# Recognition of a DUF465 protein by an antibody Fv

The target was a DUF465 domain-containing protein from Pseudomonadota.

Target sequence: MFPEYRDLISRLKNDDPHFSRLYDKHNNLDQHIQDIEAVRATGTSLDIEKLKKEKLHLKDQIYAILKNGA

Starting antibody Fv: VH: QVQLVQSGAEVKKPGASVKVSCKASGYTFTSYYMHWVRQAPGQGLEWVGWILPENGGAFYAQKFRGRVTMTRDTSISTAYMELSRLRSDDTAVYYCARASGDIYNYSGALAPWGRGTLVTVSS VL: QAVLTQPPSVSGAPGQRVTISCTGSSSFNFDGKFVHWYQQLPGTAPKLLIYEDDERPSGVPDRFSGSKSGTSASLAITGLQAEDEADYYCQSYDFSLREIVFGGGTQLTVL

Backbone model:
């Protein structure tokens, strides 16, 4: 995610607890969505779209921090 | 108030099957993953798998695939784990453990835990 | 598959500080993953002690704290008390296998 910001991400993960938590929440949610999709029990009523919207929201928050050159 | 009440201890012979139950109360049973974790005597914790009670979807650790089946009965808020073709090294305490957050706030943390069901496999 | 290594045992006197490490195998990295910690008193089920790296559930005293870096995680216990004598397990997640992984456990003795 955001390969052009790799060095900044590495620094912020160490230096900024708020950024680090957003990053970890995003990756945890991404993995959770993938796990649900991999299992796909028949007839699920789980609202995967709600999870995907939350993931996008976290990604936007991460980008806003990176874009401002933190 | 959240409680997980497990079925009693079992003694089985090699080759048999065992089905352990976990009755949940005090929360919306269908909204939280239920995990199963085992602990052999004097050993550490070993994850067996999870079930999502809402739809019955389950995922098992690679070590147990082909021998374990996880099911639930939502009318009585009860999860089940069945392990077949038992061996002596399946002797362990089997815990049910709820995901600490619901399916929209899942982090993989487990709380609360049942008190465990000892399954002893001996000839 | 991922292996989480903990020291088999640690010890401390009442009132002291101890730390318990949780180190991933060579290909394992804690970045982008949560670490959770459990306390297991003798003869009882595990109890969630720390979740999401450093969060305490309600009822867990603030003398328990967690931290994480890219290669290891740590549980710190300050003001050691006799009731802290227990086994402690870290937990994380192996993305490639889609499996929860526990550390091997650490036996804490309060001298």
């Amino acid at each position: 995610m955001f390969p052009e910001y790799r060095d900044l991400i590495s620094r912020l993960k160490n230096d900024d607890p708020h950024f680090s938590r957003l990053y970890d929440k995003h990756n945890n949610l991404d993995q959770h969505i993938q796990d649900i999709e991999a299992v796909r029990a028949t007839g699920t009523s789980l609202d995967i779209e709600k999870l995907k919207k939350e993931k996008l929201h976290l990604k936007d928050q991460i980008y806003a921090i990176l874009k401002n050159g933190a | 108030q959240v409680q997980l009440v497990q079925s009693g201890a079992e003694v089985k012979k090699p080759g048999a099957s065992v089905k352990v139950s976990c009755k949940a109360s005090g929360y919306t049973f269908t909204s939280y993953y239920m995990h199963w974790v085992r602990q052999a005597p004097g050993q550490g914790l070993e994850w067996v798998g999870w079930i999502l009670p809402e739809n019955g979807g389950a995922f098992y650790a690679q070590k147990f695939r082909g021998r374990v089946t996880m099911t639930r009965d939502t009318s009585i808020s009860t999860a089940y784990m069945e392990l077949s073709r038992l061996r002596s090294d399946d002797t362990a305490v089997y815990y049910c453990a709820r995901a600490s957050g619901d399916i929209y706030n899942y982090s993989g943390a487990l709380a609360p835990w049942g008190r465990g069901t000892l399954v002893t496999v001996s000839s | 598959q991922a292996v989480l290594t903990q020291p088999p045992s640690v010890s401390g006197a009442p009132g002291q500080r101890v730390t318990i490490s949780c180190t991933g195998s060579s290909s394992f990295n804690f970045d982008g993953k949560f670490v959770h910690w459990y306390q297991q008193l003798p003869g009882t089920a595990p109890k969630l002690l720390i979740y999401e790296d450093d969060e305490r559930p309600s009822g867990v005293p603030d003398r328990f704290s967690g931290s994480k870096s890219g290669t290891s995680a740590s549980l710190a216990i300050t003001g050691l008390q006799a009731e802290d004598e227990a086994d402690y397990y870290c937990q994380s997640y192996d993305f490639s296998l889609r499996e929860i992984v526990f550390g091997g456990g650490t036996q804490l003795t309060v001298l």

The prefixes H: and L: mark the antibody's heavy and light chains, and residues without a prefix belong to the target. Numbering is sequential along each chain. All structures and binding outcomes were computed predictions, with no experiments behind them.

## The site

In the starting model, the light chain met a polar, helical surface that included Arg21, Asp24, Asn28, Gln31 and Asp35. The heavy chain covered His32, the nonpolar side chains of Val39 and Leu51, and a target loop that included Thr44, Ser45, Leu46 and Asp47. Each round mutated the best design so far, called the baseline, and was judged against it.

## Round 1: H:Asn105His

The H:Asn105His variant was predicted to bind the target about as well as the starting design. Neither asparagine nor histidine made a steady target contact from this CDR-H3 position, which probably explained the indifference. The mutation was not kept.

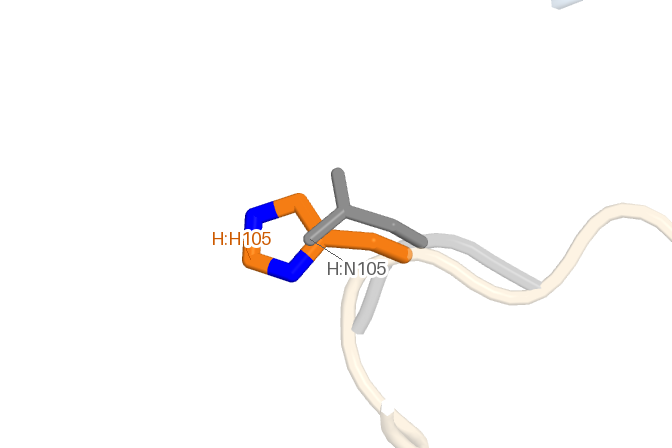
H:Asn105His, with no target residue near enough to draw; close-ups show the old side chain in gray, the new one in orange and target residues in blue. In every panel, a dashed line is a polar contact in that particular model; the text follows the consensus of the predictions, so the two can differ.

## Round 2: H:Tyr106Trp

Grafting H:Tyr106Trp onto the baseline loosened its predicted grip. In CDR-H3, the tyrosine had rested against His32 while its backbone hydrogen-bonded to Asn28. Tryptophan kept the His32 contact but lost the bond, perhaps because its larger ring shifted the main chain. Tyrosine stayed.

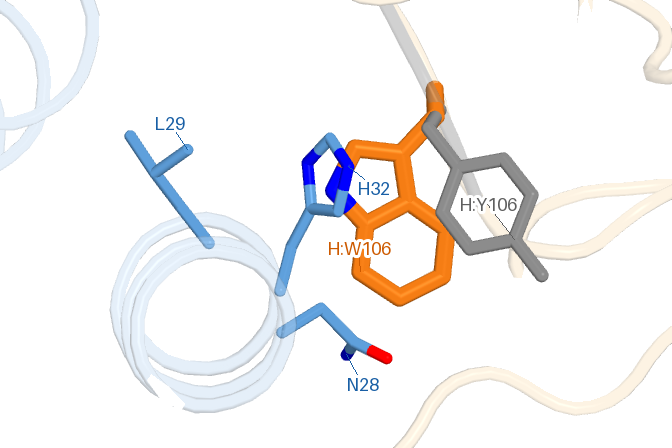
H:Tyr106Trp beside target Asn28, Leu29 and His32.

## Round 3: L:Gly32Asn

The complex with the L:Gly32Asn variant was predicted to be far weaker than the baseline complex. The backbone of this CDR-L1 glycine had hydrogen-bonded to Asp24. The variant could not be placed reliably on the target, so its contacts were unknown. Such a close approach may have left no room for a side chain, or required a backbone shape that favors glycine. The mutation was discarded.

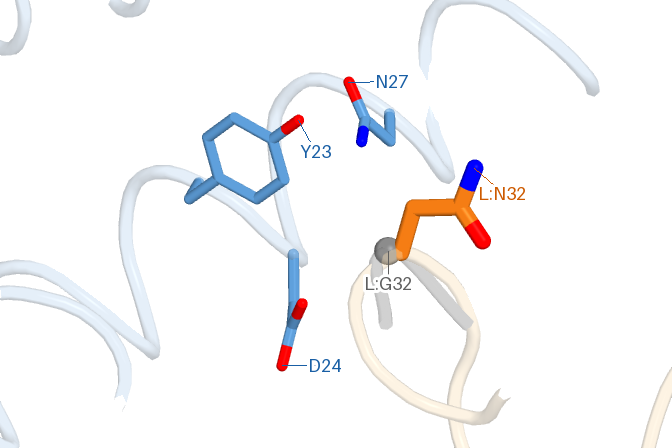
L:Gly32Asn laid onto the earlier design's pose, with target Tyr23, Asp24 and Asn27.

## Round 4: H:Tyr106Ala/L:Glu52Arg

The H:Tyr106Ala/L:Glu52Arg variant was predicted to bind far worse, and its position on the target was uncertain. Alanine removed the ring that had met His32. In CDR-L2, L:Glu52 had held Arg21 through a salt bridge and a backbone hydrogen bond, so an arginine there could have been repelled. Either mutation might have caused the loss, and neither was kept.

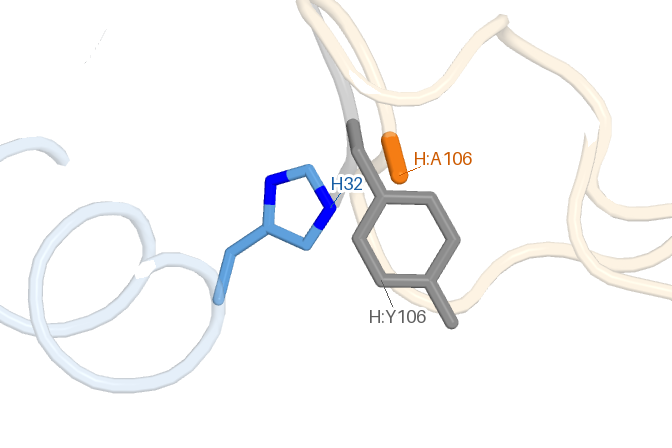
H:Tyr106Ala with target His32.

## Round 5: L:Tyr93Lys

Introducing L:Tyr93Lys improved the antibody's modelled grip. The CDR-L3 tyrosine had leaned on Gln31 and hydrogen-bonded to Asp35. Lysine preserved the Gln31 contact and formed a salt bridge with Asp35, while the backbone of nearby L:Phe95 gained a hydrogen bond to Gln31. Pairing the carboxylate with a positive charge was the likely benefit. This variant became the baseline.

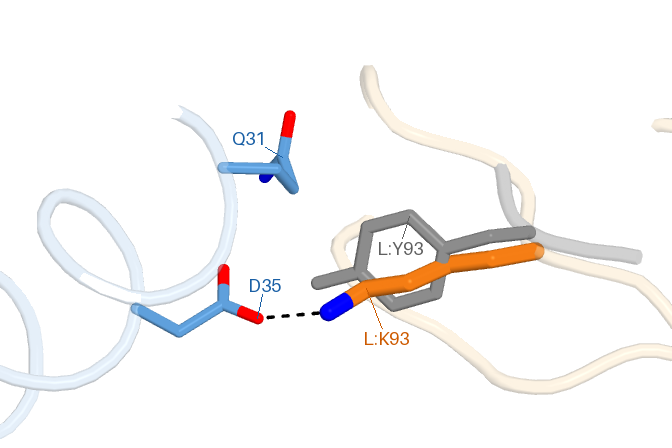
L:Tyr93Lys with target Gln31 and Asp35.

## Round 6: H:Tyr104Leu/L:Phe95Tyr

The H:Tyr104Leu/L:Phe95Tyr complex was computed to be about as tight as that of the baseline. In CDR-H3, H:Tyr104 had lain against Leu46, Asp47, Lys50 and Leu51 and hydrogen-bonded to the Asp47 backbone, whereas leucine reached only Leu51. In CDR-L3, the new tyrosine still touched Gln31 but lacked the backbone bond to it. The thinner contacts did not explain the even outcome, and the baseline stood.

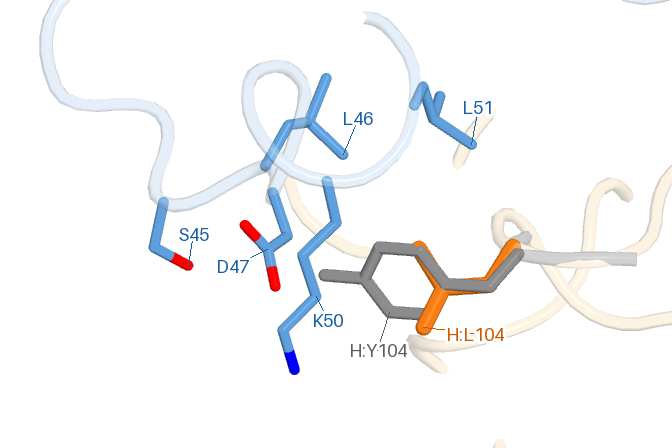
H:Tyr104Leu among target Ser45, Leu46, Asp47, Lys50 and Leu51.

## Round 7: H:Asn55Leu

The H:Asn55Leu variant was predicted to bind worse. The CDR-H2 asparagine had touched Thr44, and leucine reached Val39 and Leu46 as well. Elsewhere, H:Trp50 gained contact with Asp35 and L:Phe95 with Asn27. However, H:Phe59 left Val39, and Gln31 lost its contact with L:Lys93 and its hydrogen bond to L:Phe95. The extra nonpolar packing seemed to unsettle the wider interface, and asparagine stayed.

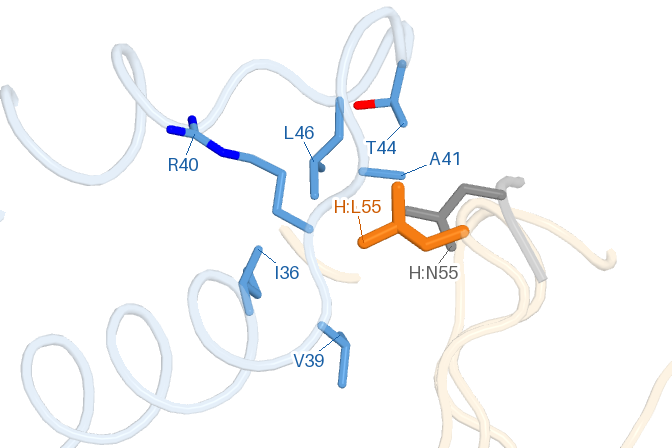
H:Asn55Leu near target Ile36, Val39, Arg40, Ala41, Thr44 and Leu46.

## Round 8: L:Phe34Pro

Placing L:Phe34Pro in the baseline weakened its predicted hold. The CDR-L1 phenylalanine had spanned Asp24, Lys25 and Asn28, while proline met only Asn28. Heavy-chain contacts also rearranged, with gains and losses in CDR-H2 and loss of the H:Tyr106 bond to Asn28. Proline probably covered too little of the helix, and it was not kept.

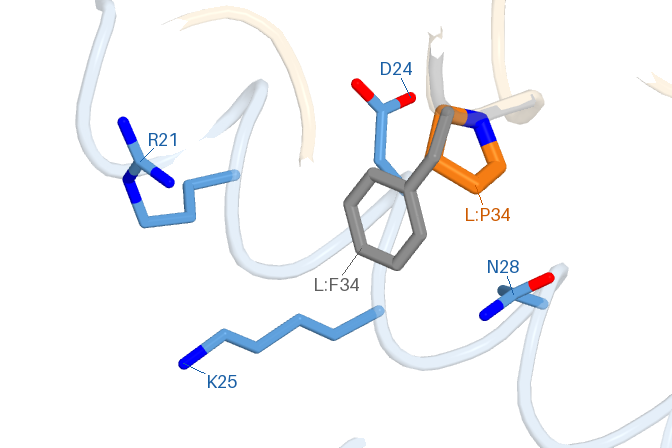
L:Phe34Pro with target Arg21, Asp24, Lys25 and Asn28.

## Round 9: H:Asn105His

With H:Asn105His, now in the L:Lys93 background, the complex was predicted to be about as tight as before. Again, neither residue engaged the target steadily. Asn28 exchanged its backbone hydrogen-bond partner, H:Tyr106, for L:Gly32 at no apparent cost. The baseline was unchanged.

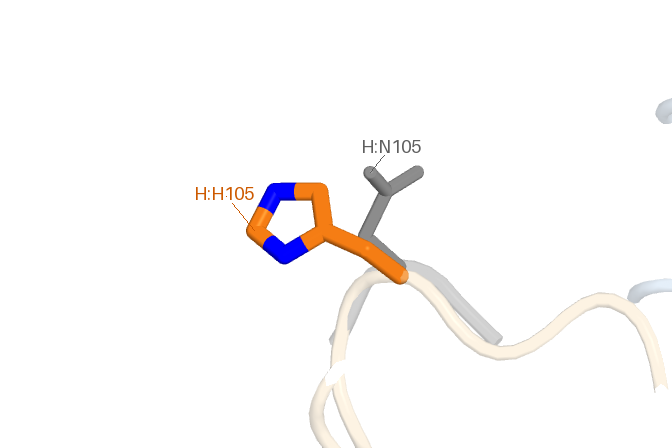
H:Asn105His, with no target residue close enough to be shown.

## Round 10: L:Arg98Lys

The L:Arg98Lys variant was expected to bind about as well as the baseline. The CDR-L3 arginine had lain along Gln34, Asp35 and Ala38 and formed a salt bridge with Asp35. Lysine kept the bridge and the Ala38 contact, although L:Phe95 lost its bond to Gln31. The shared positive charge appeared sufficient here. The mutation was not adopted in this round.

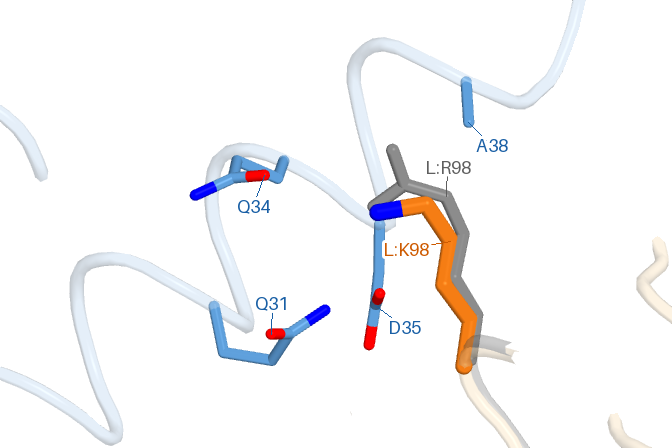
L:Arg98Lys with target Gln31, Gln34, Asp35 and Ala38.

## Round 11: H:Glu54Gln

Grafting H:Glu54Gln onto the baseline left its computed grip essentially unchanged. The CDR-H2 glutamate had nestled against Thr44 and Ser45 and hydrogen-bonded to both, whereas glutamine only grazed Leu46. L:Lys93 also lost contact with Gln31, and L:Arg98 with Gln34. The contacts did not account for this tolerance, though polar bonds often add little when water can replace them. Glutamate stayed.

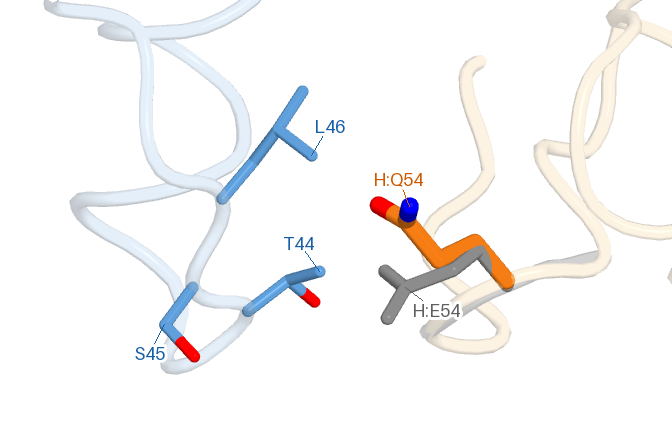
H:Glu54Gln beside target Thr44, Ser45 and Leu46.

## Round 12: H:Asn55Tyr

The H:Asn55Tyr complex was modelled as less tight than that of the baseline. Where asparagine had touched Thr44, tyrosine hydrogen-bonded to it and also spread over Ile36, Val39, Arg40 and Leu46. H:Trp50 gained contact with Asp35, but H:Phe59 left Val39, and L:Arg98 left Gln34 and Ala38. As with leucine, a more hydrophobic residue seemed to gain local contacts at the expense of others. It was discarded.

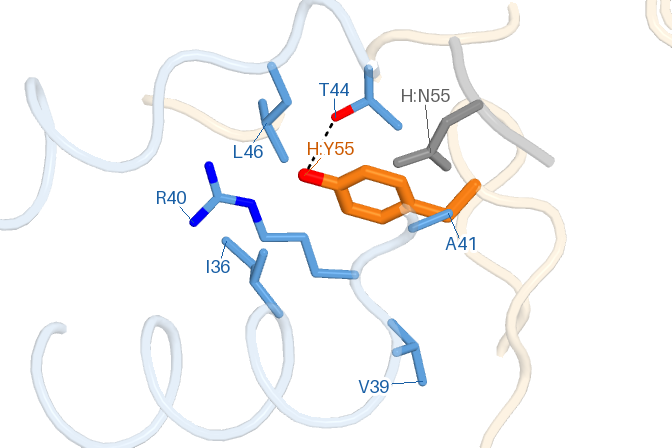
H:Asn55Tyr among target Ile36, Val39, Arg40, Ala41, Thr44 and Leu46.

## Round 13: H:Leu52Ile

The H:Leu52Ile variant was predicted to bind better. Leucine had only brushed Leu46 from this CDR-H2 position, and isoleucine settled against it. The two side chains are isomers, so the gain probably came from shape, with isoleucine branching closer to the backbone. It came despite lost packing between H:Phe59 and Val39 and between L:Arg98 and Asp35. Asn28 again switched from H:Tyr106 to L:Gly32. The mutation joined L:Tyr93Lys in the baseline.

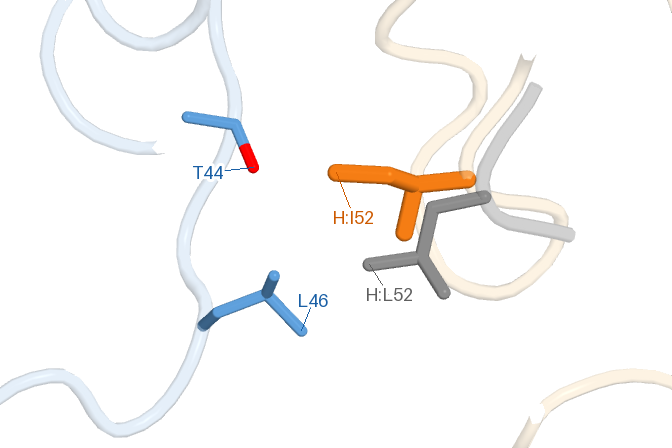
H:Leu52Ile with target Thr44 and Leu46.

## Round 14: H:Trp50Met

Introducing H:Trp50Met loosened the predicted grip. The CDR-H2 tryptophan had covered Asp35 and Val39, while methionine made no lasting target contact. Among other shifts, H:Phe59 took up both residues and H:Asn55 lost a hydrogen bond to Thr44. A slender, flexible side chain apparently could not replace the broad indole ring, so tryptophan stayed.

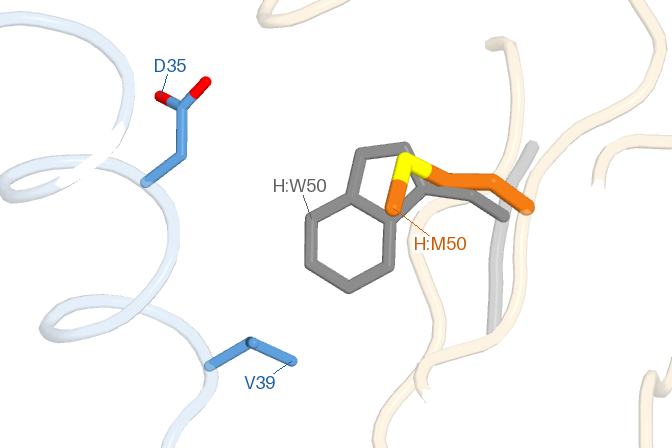
H:Trp50Met with target Asp35 and Val39.

## Round 15: H:Ile52Thr

The H:Ile52Thr complex was computed to be weaker than the baseline complex. Threonine lost isoleucine's contact with Leu46, and H:Trp50 came away from Val39, although L:Gly32 gained a backbone bond to Asn27. Threonine branches at the same carbon but is smaller and polar, which suggested that nonpolar reach mattered as well as branching. Isoleucine was retained.

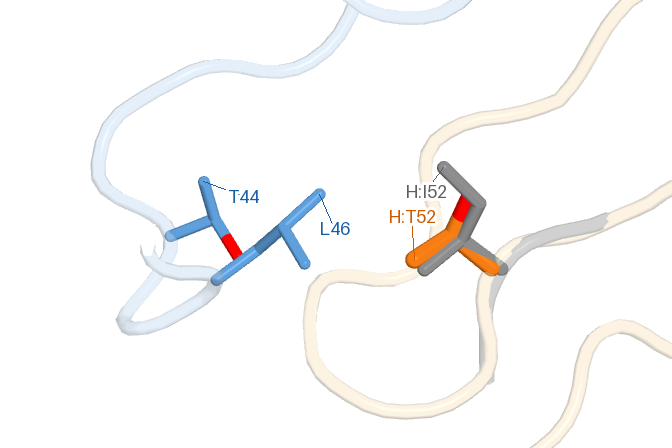
H:Ile52Thr with target Thr44 and Leu46.

## Round 16: H:Glu54Trp/L:Phe34Asn

The H:Glu54Trp/L:Phe34Asn variant was predicted to bind worse. H:Glu54 had rested on Leu46 in this baseline, and tryptophan met Thr44 instead, while H:Asn55 lost its hold on Thr44 and H:Trp50 left Val39. L:Asn34 hydrogen-bonded to Asn28 but gave up phenylalanine's coverage of Asp24 and Lys25. That loss echoed the proline variant, but the effects of the paired mutations could not be separated. Neither was kept.

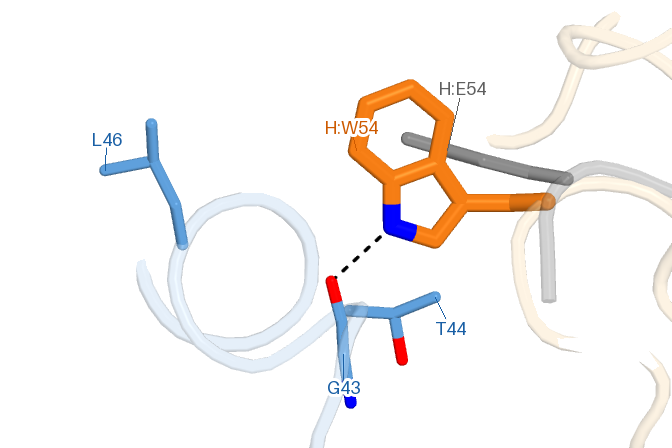
H:Glu54Trp near target Gly43, Thr44 and Leu46.

## Round 17: H:Tyr33Ile/L:Arg98Lys

Grafting H:Tyr33Ile/L:Arg98Lys onto the baseline improved its predicted grip. In CDR-H1, tyrosine had both touched and hydrogen-bonded to His32, which isoleucine scarcely reached. L:Lys98 kept the Asp35 salt bridge but dropped arginine's contact with Gln34.

The gains lay elsewhere: H:Ile52 met Ile36, H:Phe59 returned to Val39, and H:Tyr106 reclaimed the Asn28 bond from L:Gly32. A smaller residue at H:33 may have let the heavy chain settle differently. L:Arg98Lys alone had been neutral, but on an earlier baseline, so the credit belonged to the pair. Both were carried forward.

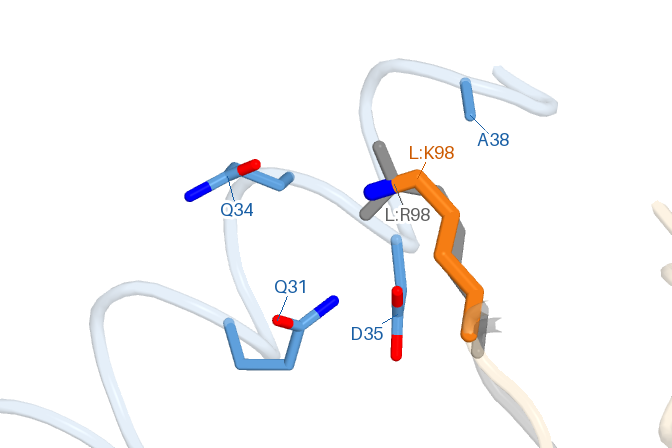
L:Arg98Lys beside target Gln31, Gln34, Asp35 and Ala38.

## The resulting design

The best design overall had this sequence: VH: QVQLVQSGAEVKKPGASVKVSCKASGYTFTSYIMHWVRQAPGQGLEWVGWIIPENGGAFYAQKFRGRVTMTRDTSISTAYMELSRLRSDDTAVYYCARASGDIYNYSGALAPWGRGTLVTVSS VL: QAVLTQPPSVSGAPGQRVTISCTGSSSFNFDGKFVHWYQQLPGTAPKLLIYEDDERPSGVPDRFSGSKSGTSASLAITGLQAEDEADYYCQSKDFSLKEIVFGGGTQLTVL

It carried H:Tyr33Ile/H:Leu52Ile/L:Tyr93Lys/L:Arg98Lys. It was predicted to bind far better than the starting antibody, and its interface was modelled with confidence.

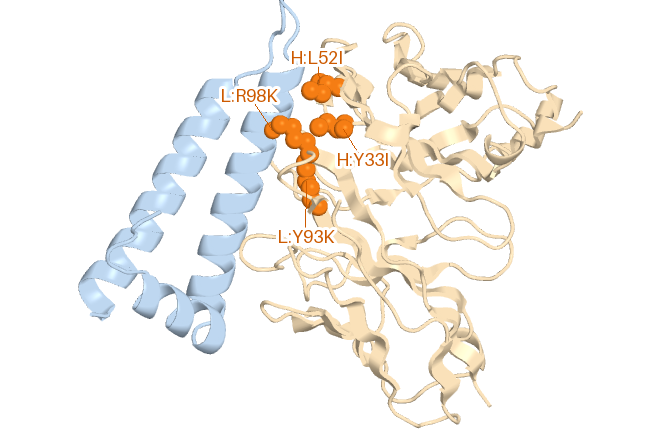
The whole final complex, with the target in pale blue, the antibody in pale orange and side chains that differ from the start as orange spheres.

## What the target asked of a binder

On the polar helical surface, the predictions favored complementary charges, notably lysines at L:93 and L:98 facing Asp35. The final model also paired L:Glu52 and L:Glu55 with Arg21, L:Asp31 with Lys13, and framework L:Lys68 with Asp24, though none of these was tested alone. Glycine was favored at L:32, where the backbone met Asp24, and a broad phenyl ring at L:34.

On the heavy-chain side, the predictions favored fitted nonpolar and aromatic surfaces: isoleucine at H:52 near Ile36 and Leu46, tryptophan at H:50 over Asp35 and Val39, and tyrosine at H:106 against His32. Isoleucine at H:33 was favored in company with L:Lys98, and the small, polar asparagine at H:55 beside Thr44. H:Ile103 and H:Tyr104 also lined the region around Leu46. H:54 tolerated glutamine and H:105 histidine, as H:104 did leucine within a paired mutation.

The predictions argued against leucine or tyrosine at H:55 despite their added contacts, and against replacing L:Gly32, removing the rings at H:50 or L:34, enlarging H:106, or placing a small polar residue at H:52. With less certainty, they also disfavored a positive charge opposite Arg21.